# Design review: a helical minibinder for a Bacillus YopX domain protein

The target, a YopX protein domain-containing protein from Bacillus: MNQPKFRGFSLETNSWHYGYGWKVSDDKALLYTNSTPIECELGSMGQYTGINDKNSKEAYNGDLFYWRGELRKVVFREDKGAFMAVKVKGYQSYFYLNDLADRFEIIGNNTENHDLPKEISNLTN

The starting design, a minibinder of 63 residues: MTEEEKIELVKELGRKLFKELKEAGKAVEEEIDKEVAKSAKENGFNREYKDVLSDTMYQEYLA

Modelled complex:
């Protein structure tokens, strides 16, 4: 059975934290853990998708990976009711993340790796 | 023809090419990638239309 999991980045600890829920508090996120709540950056908050990459790393909302040479981001699509791999650049394209389970490698996330799209443009086949 | 109409024609081509690969017993990623490269070159597709073609074929493959 898949349990809900969430992550948030704390500037205070300069690290990621994992919890079972969170809420907005002023301009921050308050992440509930098995200990005291942790204040995290709002833009870093993400939910575990229930899907893992090819190295068994848990994929969260906001994670980044390349698929067939194009950068994609893990996003929940409300109109599809599912986590999707959304193309970051160019024409609109998305795959169901579950169709890519165990076939991708997480290389970053949208909190730590905002410059990543520029670097991929130099890759060759 | 509008940009949307051109993209739809590229998607139709992708569906046709994937069907042909599948019927020939070649519906695997290596053959898909080869067909995308070949067809994009033959049609003079820019990077965006090549991406449309590739994404369309992979949508069919993963379906």
């Amino acid at each position: 059975m898949n349990q809900p999991k969430f992550r948030g980045f704390s500037l205070e600890t300069n690290s990621w934290h994992y919890g079972y829920g969170w809420k907005v508090s002023d301009d921050k996120a308050l992440l509930y853990t098995n200990s005291t709540p942790i204040e995290c950056e709002l833009g870093s908050m993400g939910q575990y998708t229930g899907i893992n990459d090819k190295n068994s790393k848990e994929a969260y909302n906001g994670d980044l990976f390349y698929w067939r040479g194009e950068l994609r981001k893990v996003v929940f699509r409300e109109d599809k009711g599912a986590f999707m791999a959304v193309k970051v650049k160019g024409y609109q394209s998305y795959f169901y993340l579950n169709d890519l389970a165990d076939r991708f490698e997480i290389i970053g996330n949208n909190t730590e790796n905002h410059d990543l799209p520029k670097e991929i443009s130099n890759l060759t086949n | 023809m509008t940009e949307e109409e051109k993209i739809e024609l590229v998607k139709e081509l992708g569906r046709k090419l994937f069907k042909e690969l599948k019927e020939a017993g070649k519906a695997v990623e290596e053959e898909i990638d080869k067909e995308v490269a070949k067809s994009a070159k033959e049609n003079g597709f820019n990077r965006e239309y090549k991406d449309v073609l590739s994404d369309t074929m992979y949508q069919e493959y993963l379906a």

The site lies mainly on the target's strands and loops. It combines aromatic side chains (Trp67, Tyr91 and Phe95) with basic ones (Arg68, Arg72, Lys87 and Arg103) and the acidic Glu70 and Asp99. The binder meets most of this surface with its third helix, while its second helix faces target Arg68 and Arg103.

Every structure and binding outcome described here is computed, not measured. All mutations are in the binder, and each mutant is built on and compared with the working design, meaning the best one so far.

## Helix 3 and the aromatic surface

With valine 52 changed to asparagine, interaction with the target is predicted to be strongly disfavoured. Binder Val52 rests against the ring of target Tyr91, whereas the mutant cannot be placed on the target with confidence. A polar amide is probably a poor substitute for valine's methyl groups, since it must shed water to lie against the ring.

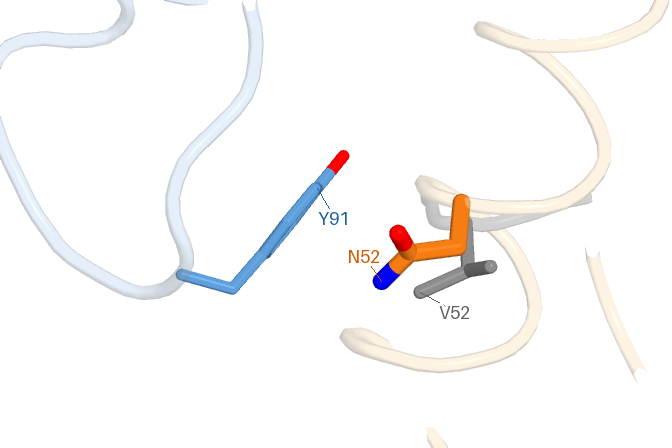
Valine 52 to asparagine beside target Tyr91, with the old side chain in grey, the new one in orange and the target in blue. In every panel, a dashed line is a polar contact in that particular model; the text follows the consensus of the predictions, so the two can differ.

Changing aspartate 55 to asparagine gives a much lower predicted affinity than the working design has. Binder Asp55 forms a salt bridge with target Arg72, hydrogen bonds to Tyr91 and Ser93, and lies against Tyr91 and Phe95. The mutant has no reliable bound model. Asparagine keeps nearly the same shape but removes the charge and turns an acceptor into a donor, which suggests that this network depends on the carboxylate.

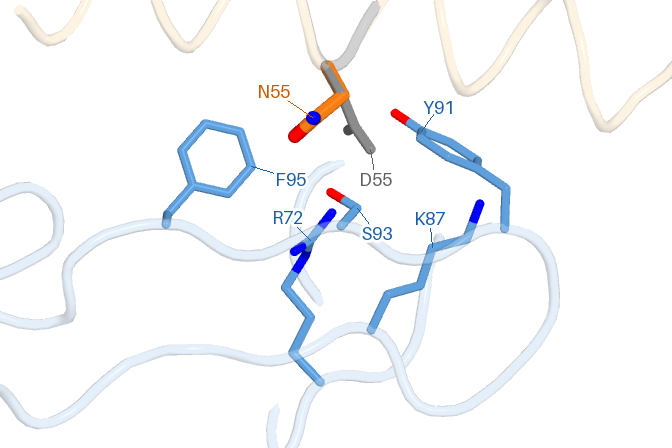
Aspartate 55 to asparagine, overlaid on the earlier design's pose, with target Arg72, Lys87, Tyr91, Ser93 and Phe95.

For leucine 62 to phenylalanine, predicted binding goes up. Leucine touches target Phe95 and Asp99, and phenylalanine keeps both while also reaching Trp67 and Leu100. The larger, flat side chain appears to fill this mostly hydrophobic patch more completely. Elsewhere, binder Asp33 settles against target Arg68 and binder Val52 gains a backbone hydrogen bond to target Tyr91, although binder Asp51 loses its salt bridge to target Lys87. Phe62 joins the working design.

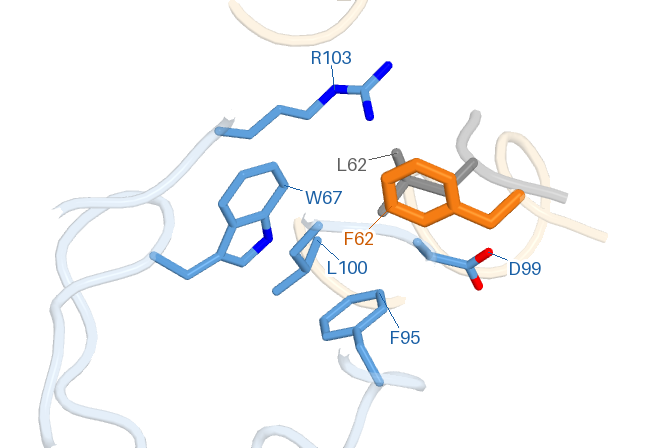
Leucine 62 to phenylalanine among target Trp67, Phe95, Asp99, Leu100 and Arg103.

Taking phenylalanine 62 to methionine is expected to disfavour the interaction heavily. The ring's fit against target Trp67, Phe95, Asp99 and Leu100 gives way to an uncertain placement of the whole binder. Methionine is hydrophobic, as leucine and phenylalanine are, so shape probably matters too: its flexible, unbranched chain may offer too little firm packing surface.

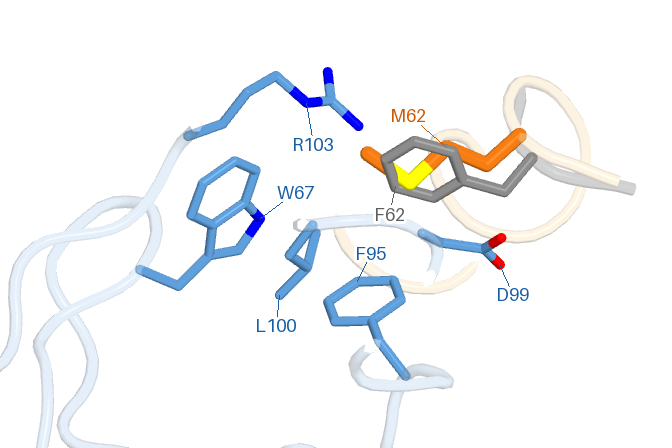
Phenylalanine 62 to methionine, with target Trp67, Phe95, Asp99 and Leu100.

## The charged contacts and helix 1

The glutamate 29 to arginine mutant has a far lower computed affinity than the working design. Binder Glu29, on helix 2, forms salt bridges with target Arg68 and Arg103, and no convincing complex emerges once it is replaced. Reversing the charge would remove those attractions and bring a positive group up to both arginines, a likely reason for the drop.

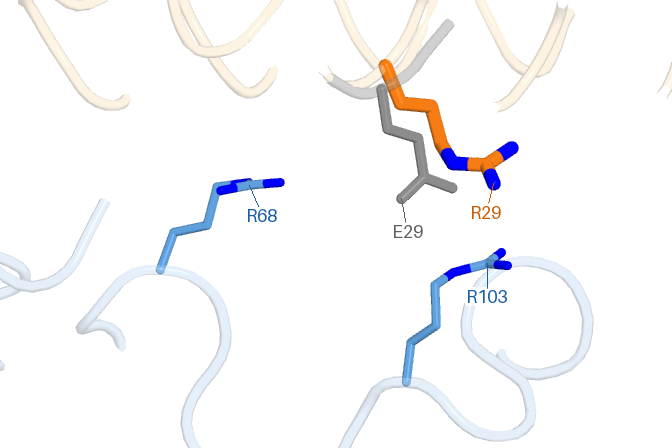
Glutamate 29 to arginine opposite target Arg68 and Arg103.

On changing aspartate 51 to serine, modelled binding goes up. Binder Asp51 makes a backbone hydrogen bond to target Tyr91, but it also presses against target Glu70, putting like charges close together. Serine keeps only the contact with Glu70, and binder Glu48 gains a salt bridge to target Lys87. Relief of the repulsion is the simplest explanation, perhaps helped by the new ion pair. Ser51 is carried forward alongside Phe62.

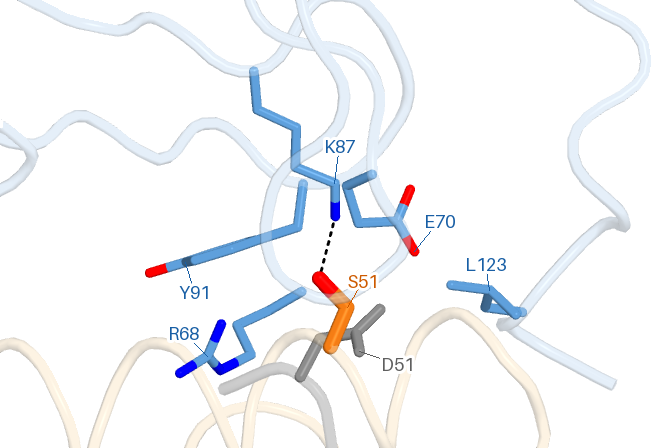
Aspartate 51 to serine, with target Arg68, Glu70, Lys87, Tyr91 and Leu123.

Under the lysine 22 to arginine mutation, the predicted interaction is essentially unaffected. This helix 1 position makes no lasting contact with the target as either residue, and the exchange preserves its positive charge. The working design keeps Lys22.

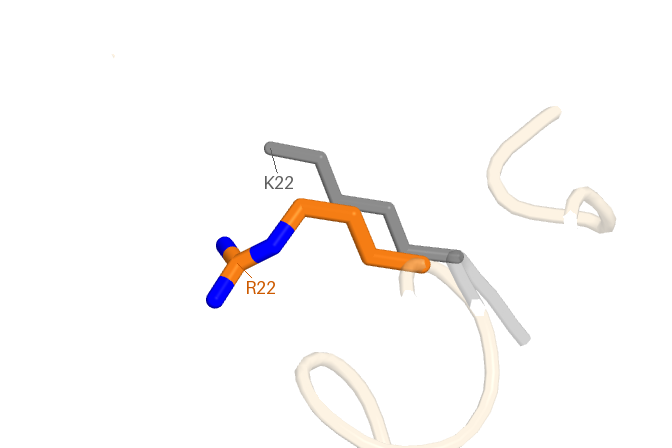
Lysine 22 to arginine, with no target residue near enough to be drawn.

For arginine 47 to valine, predicted affinity is lower than that of the working design. Binder Arg47, at the start of helix 3, pairs with target Glu70, hydrogen bonds to the backbone of Gly69 and lies against Ile120. Valine only grazes Glu70, and seems to lack the reach and charge that the position calls for. A new hydrogen bond from binder Ser51 to target Glu70 does not make up the difference, and Arg47 stays.

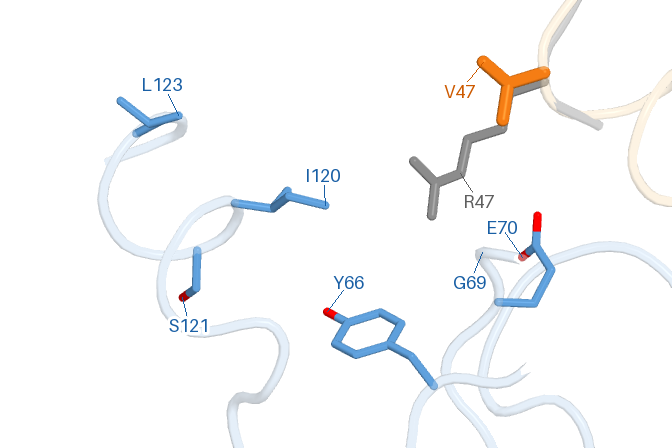
Arginine 47 to valine near target Tyr66, Gly69, Glu70 and Ile120.

With lysine 11 changed to methionine, computed binding stays about where it is. Lysine has no persistent partner on the target, while methionine reaches from helix 1 to target Tyr91. Binder Ser51 gains a hydrogen bond to target Glu70 and binder Asp55 closes on target Ser93, but the salt bridge from binder Glu48 to target Lys87 disappears. The gains and the loss may cancel, and the working design is unchanged.

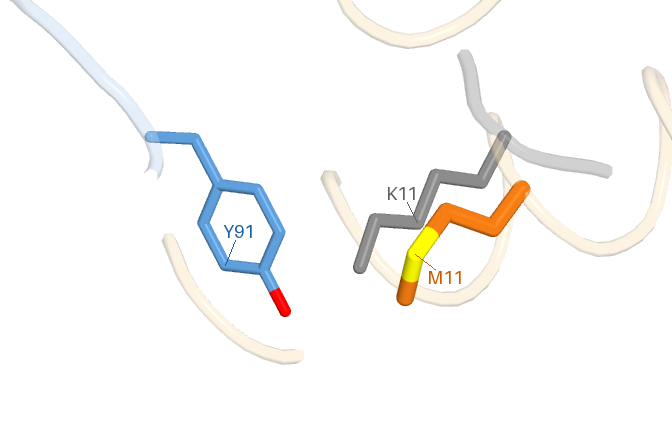
Lysine 11 to methionine beside target Tyr91.

## Along helix 3 and the loop before it

Combining glutamate 3 to leucine with valine 52 to aspartate is predicted to disfavour the interaction strongly. Binder Glu3 has no regular target contact, Val52 leans on target Tyr91, and the double mutant yields no trustworthy complex. A charge against the ring is the likelier cause, in keeping with the asparagine result at position 52, but the two mutations are not separated here.

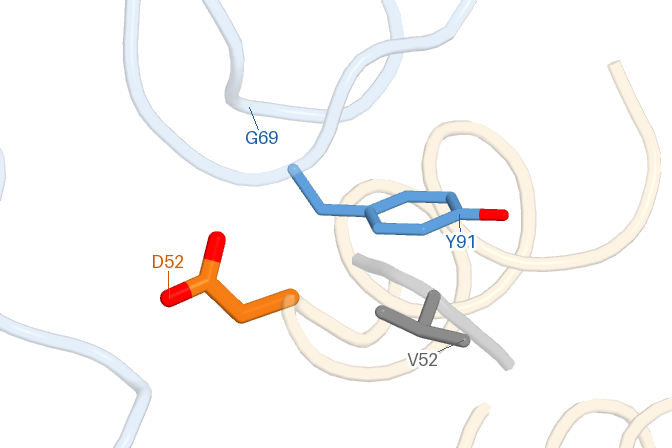
Valine 52 to aspartate, overlaid on the earlier design's pose, with target Gly69 and Tyr91.

The phenylalanine 62 to aspartate mutant falls far below the working design in expected affinity. Its position on the target is too uncertain for contacts to be read. Aspartate would take the ring away from target Trp67, Phe95 and Leu100 and put a negative charge near target Asp99, so both lost packing and repulsion are plausible.

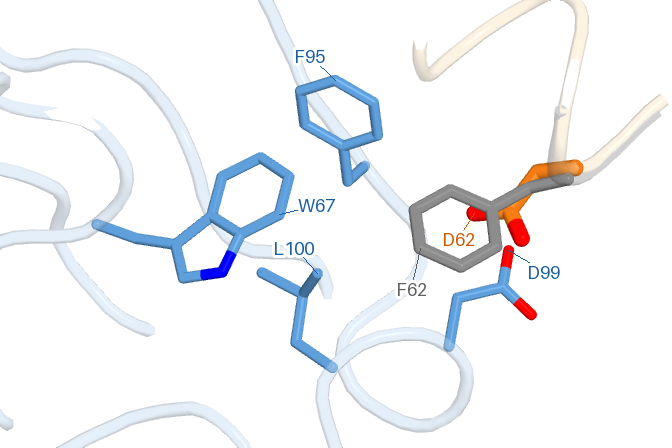
Phenylalanine 62 to aspartate, overlaid on the earlier design's pose, with target Trp67, Phe95, Asp99 and Leu100.

For tyrosine 49 to isoleucine together with tyrosine 58 to tryptophan, predicted binding holds roughly level. Binder position 49 has no consistent target contact in either form. Binder Tyr58 lies against target Trp67, Arg68 and Phe95 and hydrogen bonds to Arg68. Tryptophan preserves the packing without that bond, and binder Glu29 also loses its salt bridge to target Arg68. Aromatic coverage may therefore matter more at position 58 than the hydroxyl does. Neither mutation is kept.

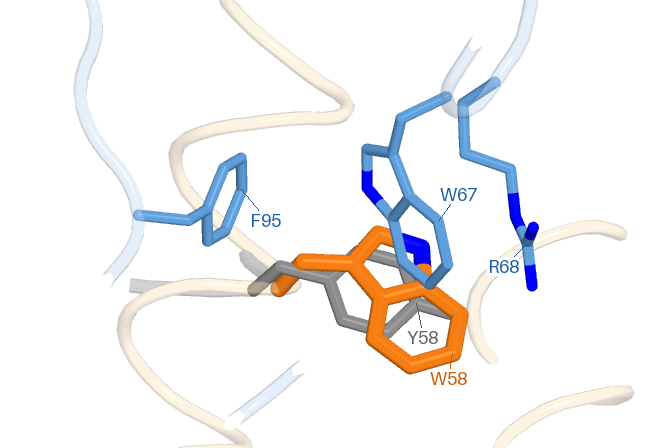
Tyrosine 58 to tryptophan against target Trp67, Arg68 and Phe95.

Changing asparagine 46 to valine leaves the modelled interaction largely unaffected. Neither side chain engages the target steadily from this binder loop. The hydrogen bond between binder Ser51 and target Glu70 appears again, without evident benefit, and the working design retains Asn46.

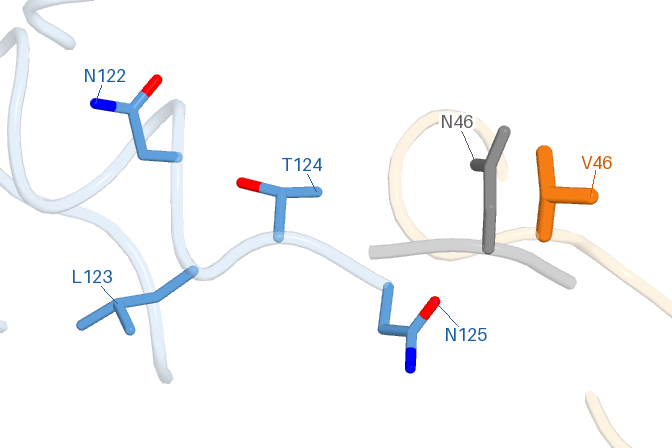
Asparagine 46 to valine, with target Asn122, Leu123, Thr124 and Asn125.

A mutant carrying glutamate 48 to aspartate and glutamine 59 to histidine is similar to the working design in predicted affinity. Binder Glu48 pairs with target Lys87, touches Tyr91 and hydrogen bonds to its backbone, and the shorter aspartate gives all of this up. Binder His59 does what glutamine does, bonding to the backbone of target Tyr94 and resting on Phe95. Either the Glu48 contacts are worth little or the histidine offsets their loss. The pair is not adopted.

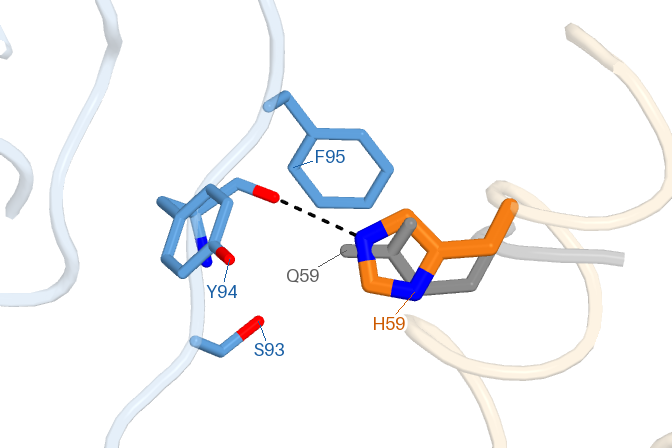
Glutamine 59 to histidine alongside target Ser93, Tyr94 and Phe95.

## Across the helices, from target Arg68 to Tyr91

When aspartate 33 to glutamate accompanies phenylalanine 62 to methionine, predicted binding goes down sharply. In the working design, binder Asp33 lies against target Arg68 in a salt bridge, and binder Phe62 covers the patch around target Phe95. The mutant has no well-defined binding mode. Methionine 62 alone already produces a large drop, so this result says little about glutamate 33.

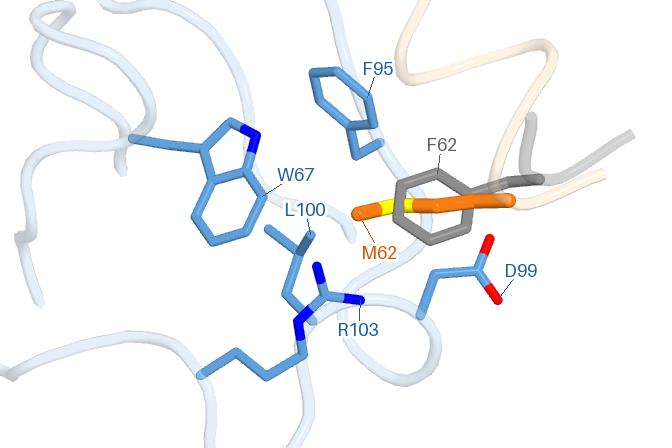
Phenylalanine 62 to methionine in the double mutant, with target Trp67, Phe95, Asp99 and Leu100.

Under the paired mutations aspartate 33 to lysine and arginine 47 to glycine, interaction is expected to be greatly disfavoured. Binder Lys33 has no bridge to target Arg68 and merely brushes target Asn125, while binder Gly47 keeps none of the contacts with target Gly69, Glu70 and Ile120. Binder Glu48 also parts from target Lys87, and binder Phe62 from target Trp67, though binder Ser51 gains its bond to target Glu70. Removing charge pairs on both helices probably loosens the interface, but each mutation's share is unknown.

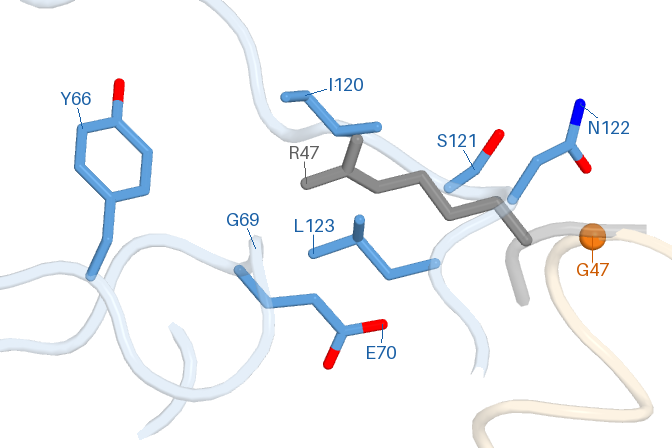
Arginine 47 to glycine near target Tyr66, Gly69, Glu70 and Ile120.

Aspartate 33 to alanine with phenylalanine 62 to tyrosine gives a computed affinity far lower than the working design's. No dependable bound arrangement is found. Alanine cannot form the salt bridge to target Arg68, and tyrosine adds a hydroxyl that may be hard to accommodate among target Trp67, Phe95 and Leu100. Either change, or both, could be responsible.

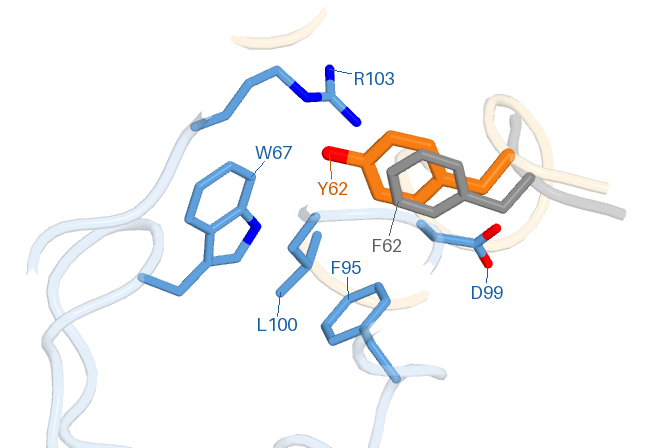
Phenylalanine 62 to tyrosine among target Trp67, Phe95, Asp99, Leu100 and Arg103.

For lysine 11 to methionine combined with glutamine 59 to histidine, predicted binding goes up. Binder Met11 adds a contact with target Tyr91 that lysine lacks, and binder His59 maintains the backbone bond to target Tyr94 and the packing against Phe95. Binder Glu48 loses its salt bridge to target Lys87. Met11 alone makes little difference, as does His59 paired with Asp48, so the benefit may need both, although the contacts do not show why. Both enter the working design.

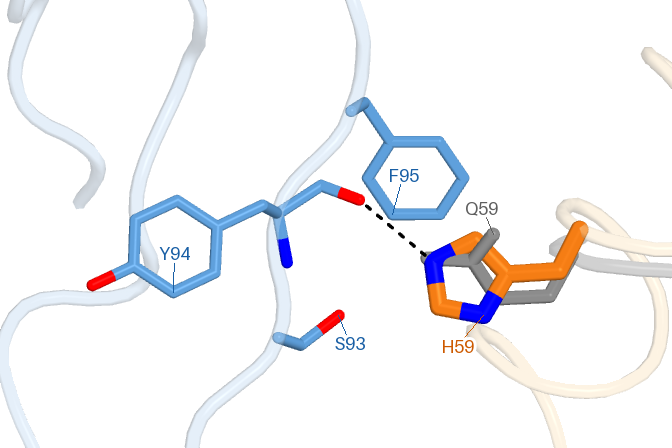
Glutamine 59 to histidine, with target Ser93, Tyr94 and Phe95.

With aspartate 33 to glutamate as the only mutation, the modelled interaction is strongly disfavoured. Binder Asp33 sits against target Arg68 and pairs with its charge, whereas glutamate finds no stable partner and the binder adopts a different pose. The charge is unchanged, so the extra methylene group presumably upsets a closely fitted geometry. Asp33 is retained.

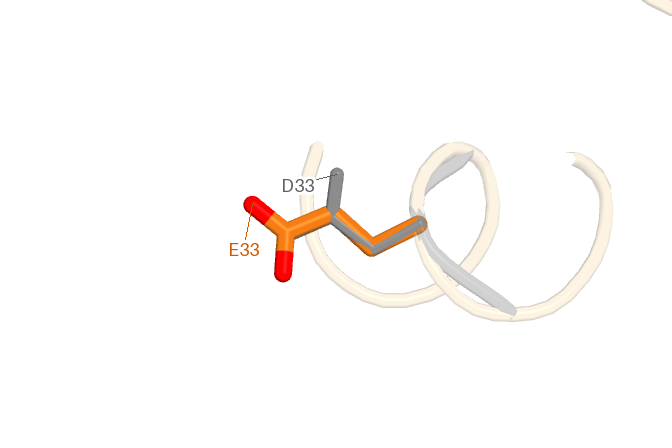
Aspartate 33 to glutamate, with the old binder overlaid on the new pose and no target residue near enough to be drawn.

## The whole interface

The best design overall: MTEEEKIELVMELGRKLFKELKEAGKAVEEEIDKEVAKSAKENGFNREYKSVLSDTMYHEYFA

It carries lysine 11 to methionine, aspartate 51 to serine, glutamine 59 to histidine and leucine 62 to phenylalanine. Its predicted binding is far better than that of the starting design, and its interface is modelled with confidence.

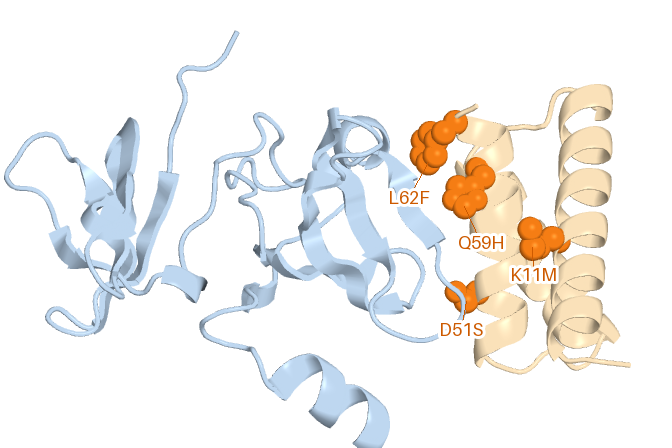
The final complex, with the target in pale blue, the binder in pale orange and the side chains that differ from the start as orange spheres.

The predictions favour a binder that covers the target's aromatic residues closely. Phenylalanine is the best residue tried at binder position 62, where it spans target Trp67, Phe95, Asp99 and Leu100. Tyrosine at position 58 shares that surface, and tryptophan appears tolerated there. Target Tyr91 is best served by nonpolar neighbours, here binder Val52, Ile7 and Met11, with the methionine favoured in combination with binder His59.

Around this packing, the models favour well-matched charges: binder Glu29 for target Arg68 and Arg103, binder Asp33 for target Arg68, binder Asp55 for target Arg72, and binder Arg47 for target Glu70. Binder position 51, also next to Glu70, does better with a small neutral serine than with aspartate, while positions 22, 46 and 49 seem indifferent to the changes tried. In the binder, the predictions argue against asparagine or aspartate at 52, methionine or aspartate at 62, reversing the charge at 29, removing it at 47 or 55, and lengthening the acid at 33.